Client: An arginine juts from a strand of my target and meets two acidic side chains of my nanobody. The target is urease accessory protein UreE from Parasynechococcus marenigrum.

Target sequence: MTQAVLVLDQRLAARADQADLLLPLTADERSVVRGRRRTDCGREVLLQLPRDGALQPGDQLSDAAGTARVEVTAATEALLRVRATSALALMQAAYHLGNRHVALELHEQDLYLLEDAVLATMLESRGLQLSRCQRPFRPEGGAYAGHQHG

Starting nanobody: EVQLVESGGGVVQPGRSLRLSCAASGFTFSDYGMHWVRQAPGKGLEWIGNIDDEGWTAYNPSLKSLVTISRDDSTNTLYLQMNSLRAEDTAIYYCARSEIWTLKPKFDYWGKGTLVTVSS

The predicted pose of the binder on its target:
């Protein structure tokens, strides 16, 4: 039986503990709120959401008729994990990567960025400690103004 | 002295699930990356996947839907959950340790392995 494409055009304000479907999206995919996507169970959905900023993991979406509740999750991505010998060195790394428009997830002792062979070589040559990992990616806010701008 | 001891192997029927354990001692377990590797009879080593110090995992793409790696730092134990076992999953399964902070991981310590035989 062929399922109809589920059109998601509502961002839900009231959260439910359970969703009918999970929609794993990469960080880049979360910034594009229109287009075709696929749930974790393989169902095709069409995003037609207002351009009110990027989606965040945990956001819940629905169709106009309210027949399905879909929760956005952060998809696993290939990342570099970066650590420095000092807090200052880590701050300098974050500053320079930010100047290059590299999306970063920031933590007290390390940074994460998308796997990139050129950046990996450059960061290693600057004496930074690197590790490769696979995990959800939640970079600092992107090109959109934060929702708090009200 | 670093020691890694696998357990949980044995004979299992196709389609069943099995959980392997790897008991670690002699080092600060929480500081290291841990891996599962297997070797089928007459074949080379096949990397199954790893788990880092923060619990994030990566898997051999051919096995990703069939396996789950986890760790319990309070008991210094690494786990491999295998589902829907097939005859080709018959192998010796090893746990191995690696440093986290390298782009070229080496397996510096290995367990002796535990045999899993998938047979009807």
């Amino acid at each position: 039986m062929t399922q109809a494409v589920l059109v998601l055009d509502q961002r839900l304000a009231a959260r439910a503990d359970q969703a009918d479907l999970l929609l794993p999206l990469t960080a880049d995919e979360r910034s594009v709120v229109r287009g075709r996507r696929r749930t974790d169970c393989g169902r095709e959905v069409l995003l037609q959401l207002p351009r009110d900023g990027a989606l965040q993991p945990g956001d819940q979406l629905s169709d106009a008729a309210g027949t399905a509740r879909v929760e956005v999750t952060a998809a696993t991505e290939a990342l570099l994990r970066v650590r420095a010998t000092s807090a200052l060195a880590l701050m300098q790394a974050a500053y320079h990567l930010g100047n290059r428009h590299v999306a970063l997830e920031l933590h007290e002792q390390d940074l994460y960025l998308l796997e990139d062979a050129v950046l990996a070589t450059m960061l290693e040559s600057r004496g930074l400690q690197l590790s490769r990992c696979q995990r959800p990616f939640r970079p600092e806010g992107g090109a959109y103004a934060g929702h708090q701008h009200g | 002295e670093v020691q890694l001891v696998e357990s949980g192997g044995g004979v299992v029927q196709p389609g069943r699930s099995l959980r392997l354990s790897c008991a670690a001692s002699g080092f600060t377990f929480s500081d290291y990356g841990m891996h599962w590797v297997r070797q089928a009879p007459g074949k080379g080593l096949e990397w199954i996947g790893n788990i880092d110090d923060e619990g994030w995992t990566a898997y051999n793409p051919s096995l990703k839907s069939l396996v789950t790696i986890s760790r319990d730092d309070s008991t210094n134990t690494l786990y491999l959950q295998m589902n829907s076992l097939r005859a080709e999953d018959t192998a010796i399964y090893y746990c191995a340790r690696s440093e986290i902070w390298t782009l070229k991981p080496k397996f510096d310590y290995w367990g002796k392995g535990t045999l899993v035989t998938v047979s009807s």

Consultant: That is target Arg81, numbering each chain sequentially rather than by an antibody scheme. It pairs with Asp53 and Glu54 in the binder's CDR2 loop, while CDR3 lies along target residues 129 to 132. All structures and outcomes here are computed, and would need confirming by experiment.

Client: The first round changes binder tryptophan 56 to aspartate and tryptophan 101 to methionine. Trp56 rests on target Arg135 and Pro136, while Trp101 covers target residues 81 to 83 and 129 to 131. Claim: this variant binds better. Agree or disagree?

Consultant: Disagree; it is predicted to bind far worse, with no reliable binding arrangement. Losing two broad rings probably removes too much packing, though their effects can't be separated.

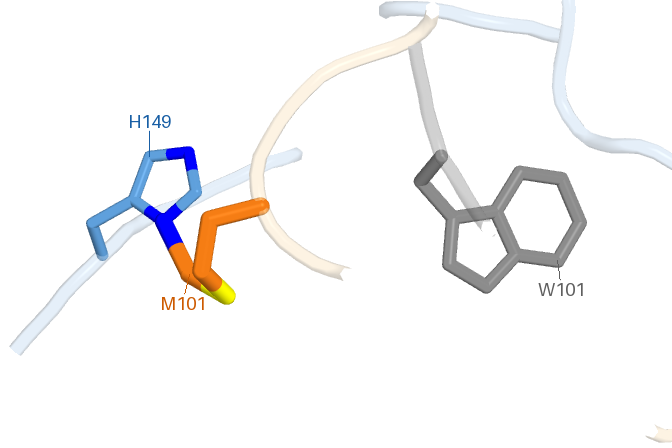
Tryptophan 101 to methionine near target His149, with the old binder overlaid on the new pose, the old side chain gray, the new orange and target residues blue. In every panel, a dashed line is a polar contact in that particular model; a bond that most other predictions lack is treated as absent in the text.

Client: Binder Asp53 forms a salt bridge with target Arg81. Would ordering aspartate 53 to glutamine give me a better binder?

Consultant: No, a far worse one is predicted, without a convincing placement. Glutamine is longer and neutral, which suggests that the short, charged side chain anchors CDR2.

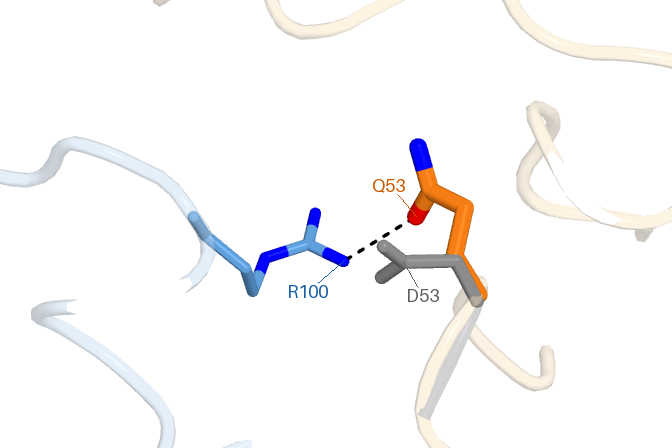
Aspartate 53 to glutamine near target Arg100, old binder overlaid on the new pose.

Client: Binder Thr57 grazes target Gln134, and Trp101 spans two strands. Does threonine 57 to lysine with tryptophan 101 to phenylalanine disrupt association?

Consultant: Yes, modelled association weakens. Lys57 still only grazes Gln134, and Phe101 loses target Val82, although binder Asp52 gains a salt bridge to Arg81. The smaller ring may cover the strands less well, but either replacement could be responsible.

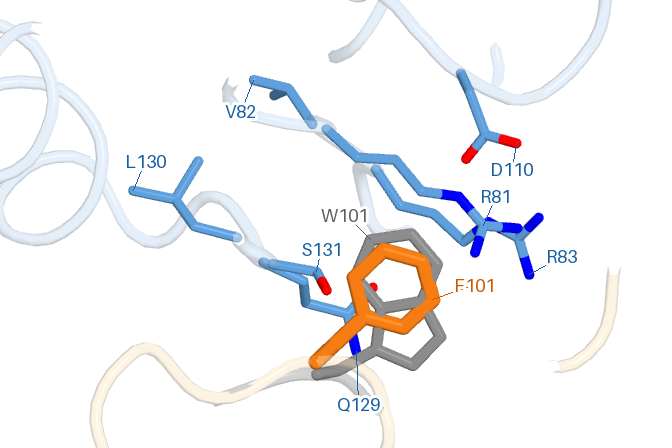
Tryptophan 101 to phenylalanine among target Arg81, Val82, Arg83 and Leu130.

Client: Binder Gly33 has no steady contact, while Trp56 lies against target Arg135 and Pro136. What is the impact of glycine 33 to aspartate with tryptophan 56 to phenylalanine?

Consultant: Negative, by prediction. Phe56 keeps both partners and binder Glu54 gains a salt bridge to Arg135, but binder Leu103 loses target Ser131. The cost could come from the smaller ring or the new charge.

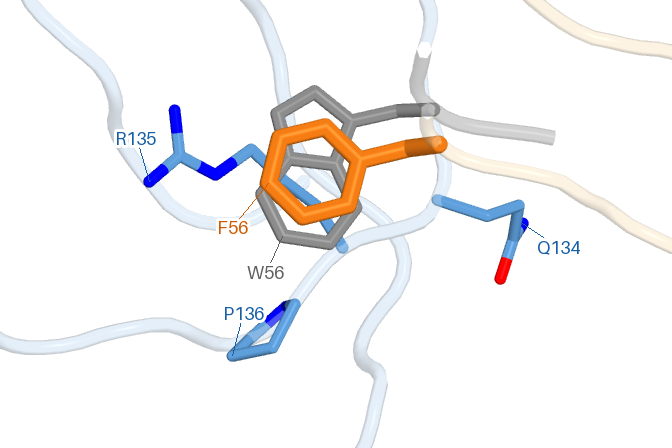
Tryptophan 56 to phenylalanine beside target Gln134, Arg135 and Pro136.

Client: Next come glutamate 54 to tryptophan and tryptophan 56 to aspartate. Glu54 pairs with target Arg81 and hydrogen-bonds to Tyr112; Trp56 covers target Arg135 and Pro136. Would you agree this binds better?

Consultant: I disagree; computed binding is far worse, and no dependable complex emerges. A ring added at 54 apparently can't make up for losing both the salt bridge and the ring at 56.

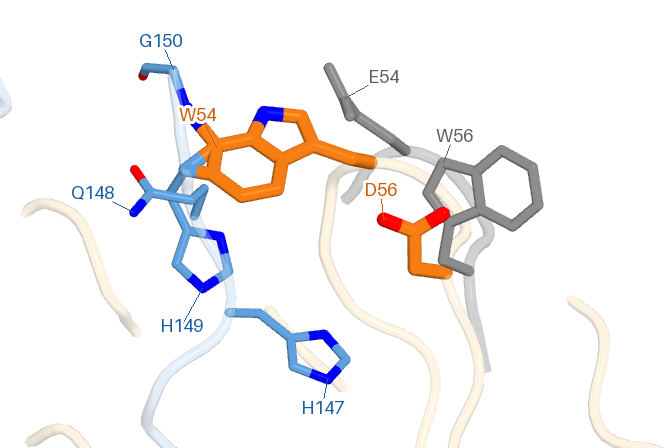
Glutamate 54 to tryptophan and tryptophan 56 to aspartate near target His147 to Gly150, old binder overlaid.

Client: Binder Leu103 nestles against target Leu130, Ser131 and Arg132, with a backbone hydrogen bond to the last. Would leucine 103 to alanine give me a better binder?

Consultant: No, expect a far worse one, with its placement uncertain. A methyl group probably can't fill the space that leucine occupies.

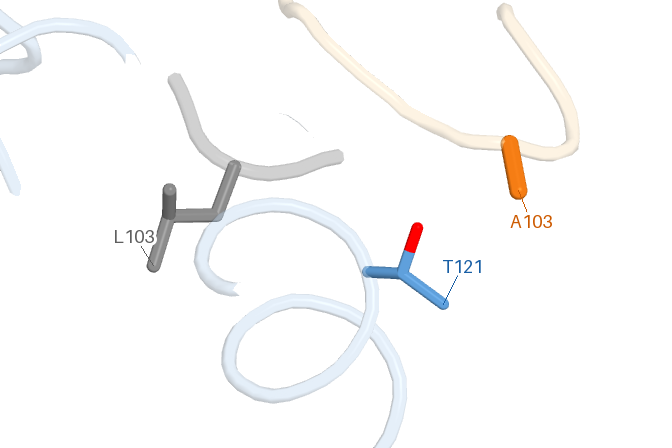
Leucine 103 to alanine near target Thr121, old binder overlaid.

Client: Binder Trp101 touches target Arg81 and Arg83, among others. Does tryptophan 101 to glutamate disrupt association?

Consultant: Yes, severely in the prediction, which finds no settled pose. Arginines offer flat stacking surfaces as well as charge, and this patch seems to want a ring more than an acid.

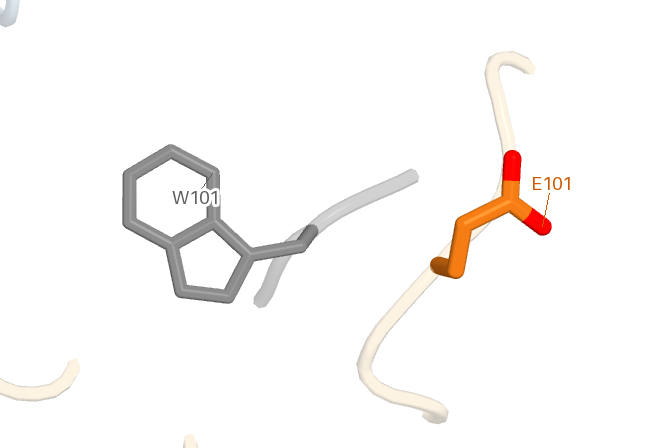
Tryptophan 101 to glutamate, old binder overlaid.

Client: How would you describe glutamate 54 to aspartate together with tryptophan 101 to glutamate? Both old residues contact target Arg81.

Consultant: Strongly negative, as modelled, with no trustworthy interface. The replacement at 101 does that alone, so this round says little about Asp54.

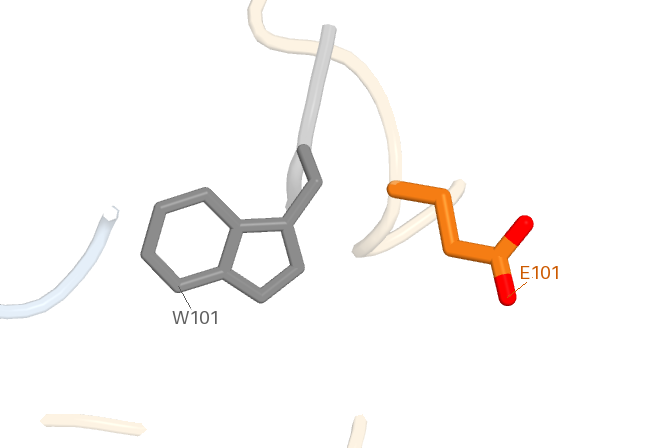
Tryptophan 101 to glutamate in the paired variant, old binder overlaid.

Client: Take leucine 103 to threonine, where the binder meets target residues 130 to 132. Claim: it binds better. Agree?

Consultant: Disagree; predicted binding is far worse and the pose is doubtful. Threonine is shorter and more polar, so, like alanine, it probably supplies too little hydrophobic bulk.

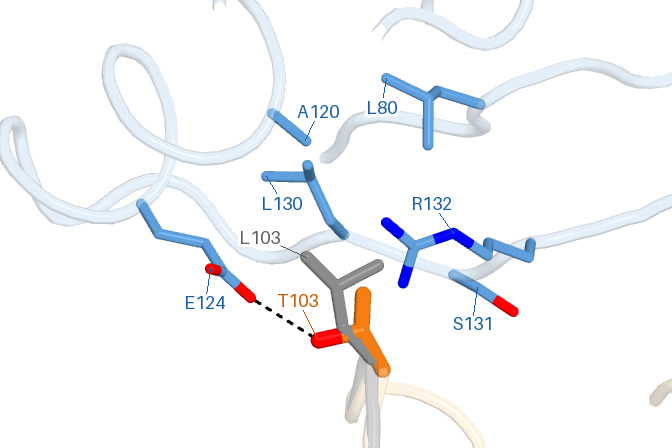
Leucine 103 to threonine among target Leu80, Glu124, Leu130 and Arg132.

Client: Binder Glu54 engages target Arg81 and Tyr112 and sits near target Asp110. Would ordering glutamate 54 to leucine give me a better binder?

Consultant: Yes, a slightly better one is predicted, and it becomes the current lead. Leu54 still leans on Arg81, without the salt bridge or hydrogen bond. Relieving repulsion from Asp110 may outweigh those losses, since binder Asp53 already pairs with the arginine.

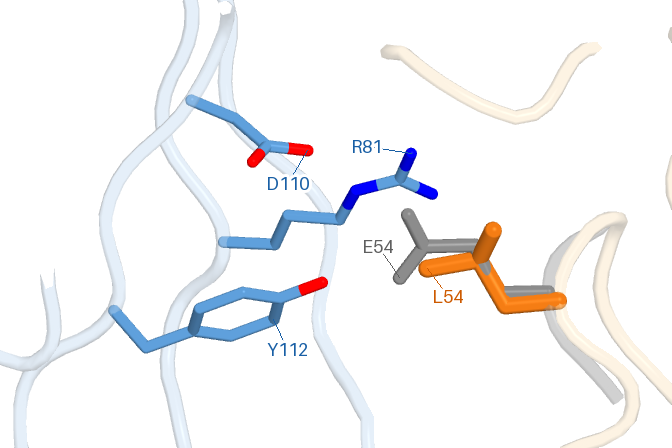
Glutamate 54 to leucine beside target Arg81, Asp110 and Tyr112.

Client: In this lead, Trp56 covers target Arg135 and Pro136, and Leu103 meets target Glu124 and residues 130 to 132. Does tryptophan 56 to aspartate with leucine 103 to threonine disrupt association?

Consultant: Yes, computed association is far poorer, with no credible placement. Thr103 alone has that effect on the starting design, so it may suffice here.

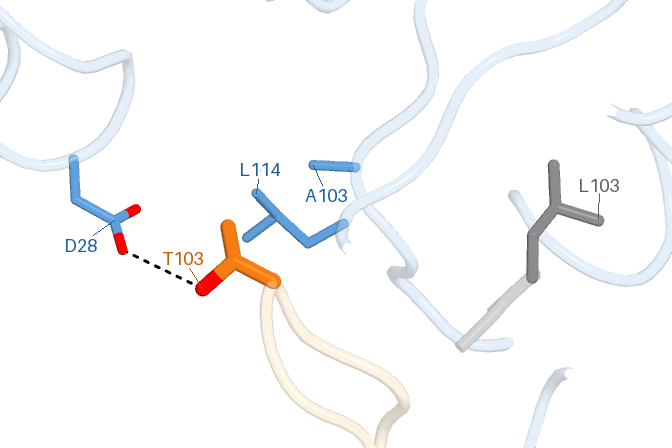
Leucine 103 to threonine near target Asp28, Ala103 and Leu114, old binder overlaid.

Client: What is the impact of phenylalanine 29 to leucine with alanine 58 to serine? Neither old residue steadily touches the target.

Consultant: Positive, by prediction, and both join the current lead. Ser58 touches target Gln134 and hydrogen-bonds to its backbone, although binder Ile100 and Trp101 lose their respective hydrogen bond and packing with target Ser131. The hydroxyl is a plausible cause, but Leu29, despite lacking steady contact, could contribute.

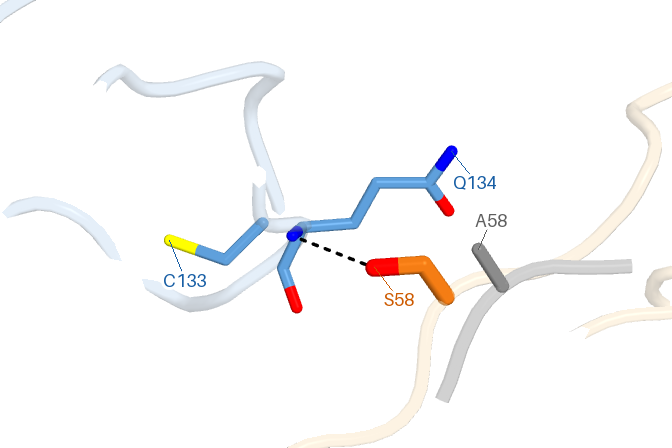
Alanine 58 to serine beside target Cys133 and Gln134.

Client: Now tryptophan 56 to isoleucine and tryptophan 101 to glutamine. The first ring covers target Arg135 and Pro136, the second target Arg81, Arg83, Gln129 and Leu130. Agree that this beats the current lead?

Consultant: Disagree; it is expected to bind far worse and has no clear pose. Neither newcomer offers a flat aromatic face, which may matter at either site.

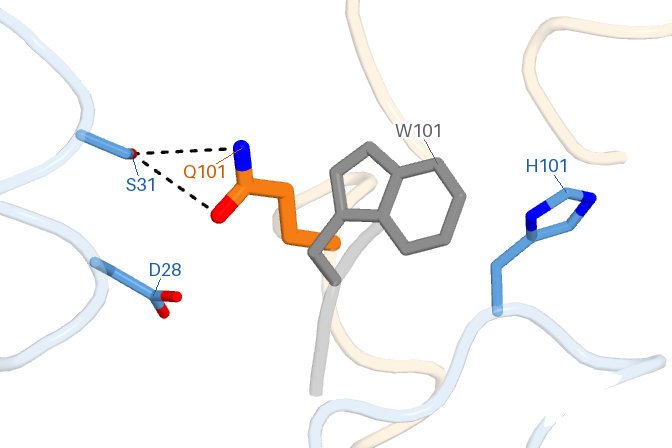
Tryptophan 101 to glutamine near target Asp28, Ser31 and His101, old binder overlaid.

Client: Binder Lys104 makes no lasting contact. Would ordering lysine 104 to serine give me a better binder?

Consultant: No, an equivalent one is predicted. Serine doesn't engage the target either, which probably explains it. The current lead keeps lysine.

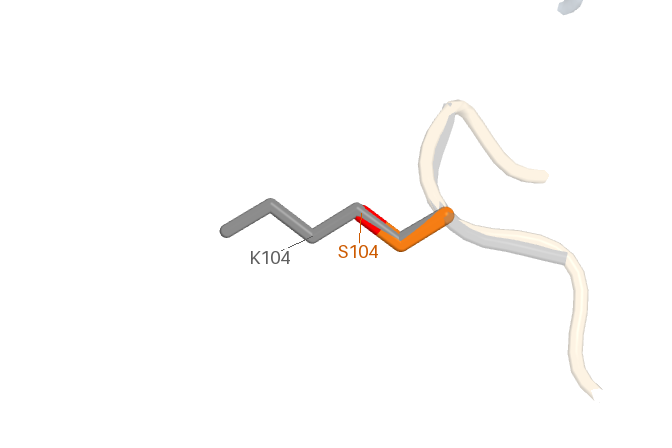
Lysine 104 to serine, with no target residue close enough to draw.

Client: Binder Gly33 lacks a steady partner, and Ile100 only brushes target Arg81, Leu130 and Ser131. Does glycine 33 to leucine with isoleucine 100 to valine disrupt association?

Consultant: No, modelled association improves slightly, and both are carried forward. Val100 restores the backbone hydrogen bond to Ser131, and binder Trp101 touches that serine again. Leu33 has no steady contact. CDR3 may sit better, through either replacement.

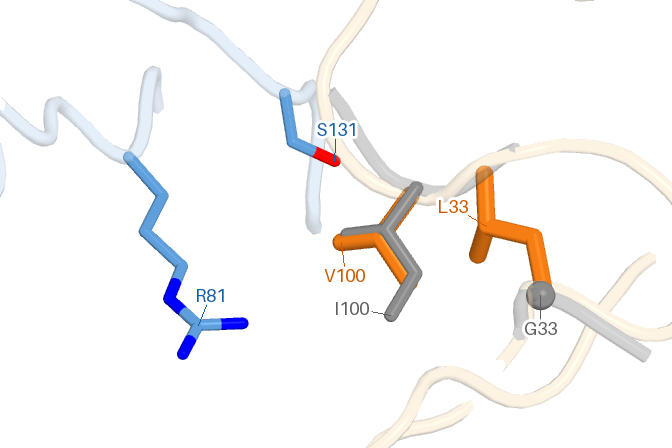
Isoleucine 100 to valine and glycine 33 to leucine, with target Arg81 and Ser131.

Client: Binder Ser58 hydrogen-bonds to the backbone of target Gln134. How would you describe the impact of serine 58 to threonine?

Consultant: Negligible, as computed, so serine stays. Threonine keeps the bond and the packing, suggesting that either hydroxyl serves. Binder Tyr59 loses a backbone hydrogen bond to Gln134 at no evident cost.

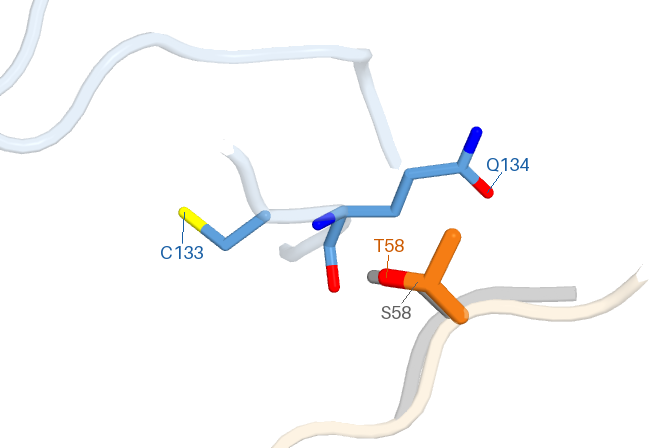
Serine 58 to threonine beside target Cys133 and Gln134.

Client: Binder Leu54 leans on target Arg81, and Trp101 spans both strands. Claim: leucine 54 to tryptophan with tryptophan 101 to alanine binds better. Agree or disagree?

Consultant: Disagree; the prediction is far worse, with no reliable complex. Stripping the ring from 101 is a likely cause, though Trp54 is never tried alone.

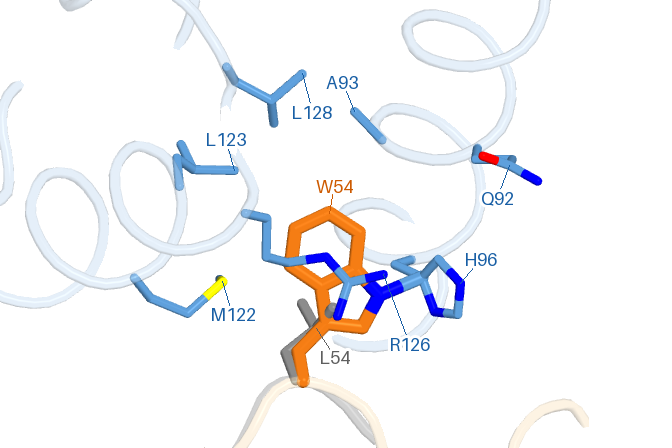
Leucine 54 to tryptophan near target His96, Met122 and Arg126, old binder overlaid.

Client: Would ordering tryptophan 56 to tyrosine, over target Arg135 and Pro136, give me a better binder?

Consultant: No, a worse one is predicted. Tyr56 keeps Arg135 but loses Pro136, and binder Tyr59 loses its bond to target Gln134. Tryptophan's larger surface probably fits this patch better.

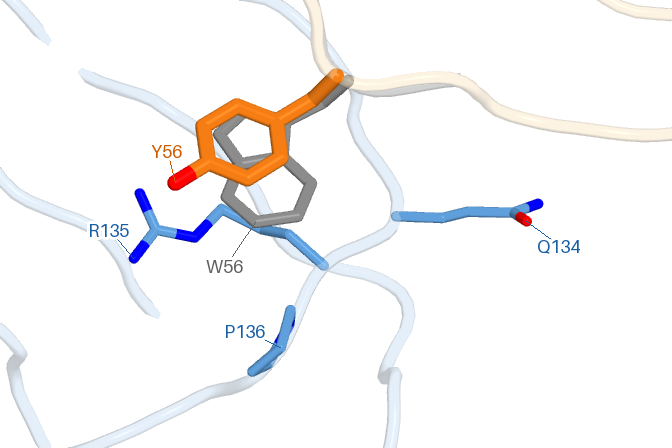
Tryptophan 56 to tyrosine beside target Gln134, Arg135 and Pro136.

Client: Binder Ser58 bonds to target Gln134, and Leu103 meets target Glu124 and residues 130 to 132. Does serine 58 to alanine with leucine 103 to isoleucine disrupt association?

Consultant: Yes, predicted association weakens. Ala58 still touches Gln134, but both it and binder Tyr59 lack hydrogen bonds there. Ile103 loses target Ser131, and binder Trp101 loses target Val82. The missing hydroxyl, the altered branching or both may be responsible.

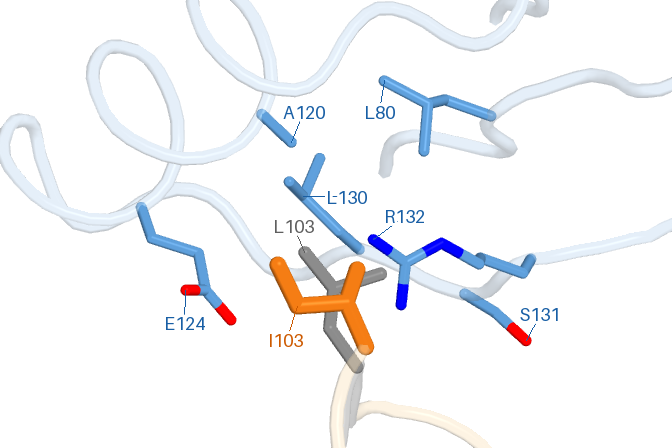
Leucine 103 to isoleucine among target Glu124, Leu130, Ser131 and Arg132.

Client: Which design is best overall?

Consultant: The current lead, carrying Leu29, Leu33, Leu54, Ser58 and Val100. It is predicted to bind far better than the start, with a confidently modelled interface.

Its sequence: EVQLVESGGGVVQPGRSLRLSCAASGFTLSDYLMHWVRQAPGKGLEWIGNIDDLGWTSYNPSLKSLVTISRDDSTNTLYLQMNSLRAEDTAIYYCARSEVWTLKPKFDYWGKGTLVTVSS

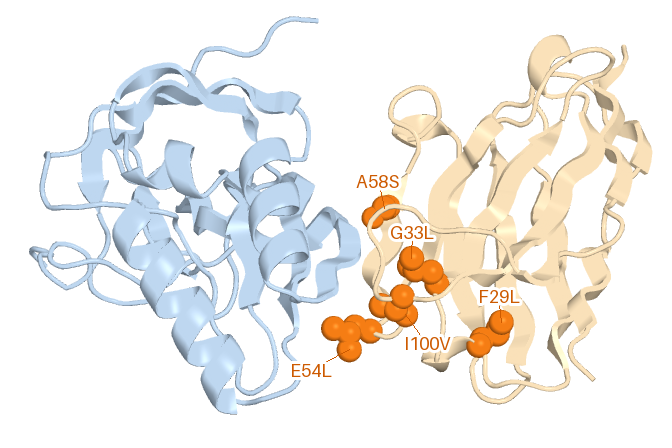
The final complex, with the target pale blue, the binder pale orange and side chains that differ from the start as orange spheres.

Client: So what does this target want from a binder?

Consultant: The predictions favor broad packing across its arginine-rich strands: tryptophan at binder position 101 over target Arg81 and Arg83, tryptophan at 56 over target Arg135 and Pro136, and leucine at 103 against target residues 130 to 132. Backbone hydrogen bonds from binder Val100, Thr102 and Leu103 align CDR3 with that strand.

Around target Arg81, they favor aspartate at binder position 53 and, slightly, leucine over glutamate at 54, near target Asp110. A small hydroxyl side chain at 58 appears to suit the backbone of target Gln134. They argue against neutral glutamine at 53, smaller or acidic substitutes for either tryptophan, and short or polar side chains at 103.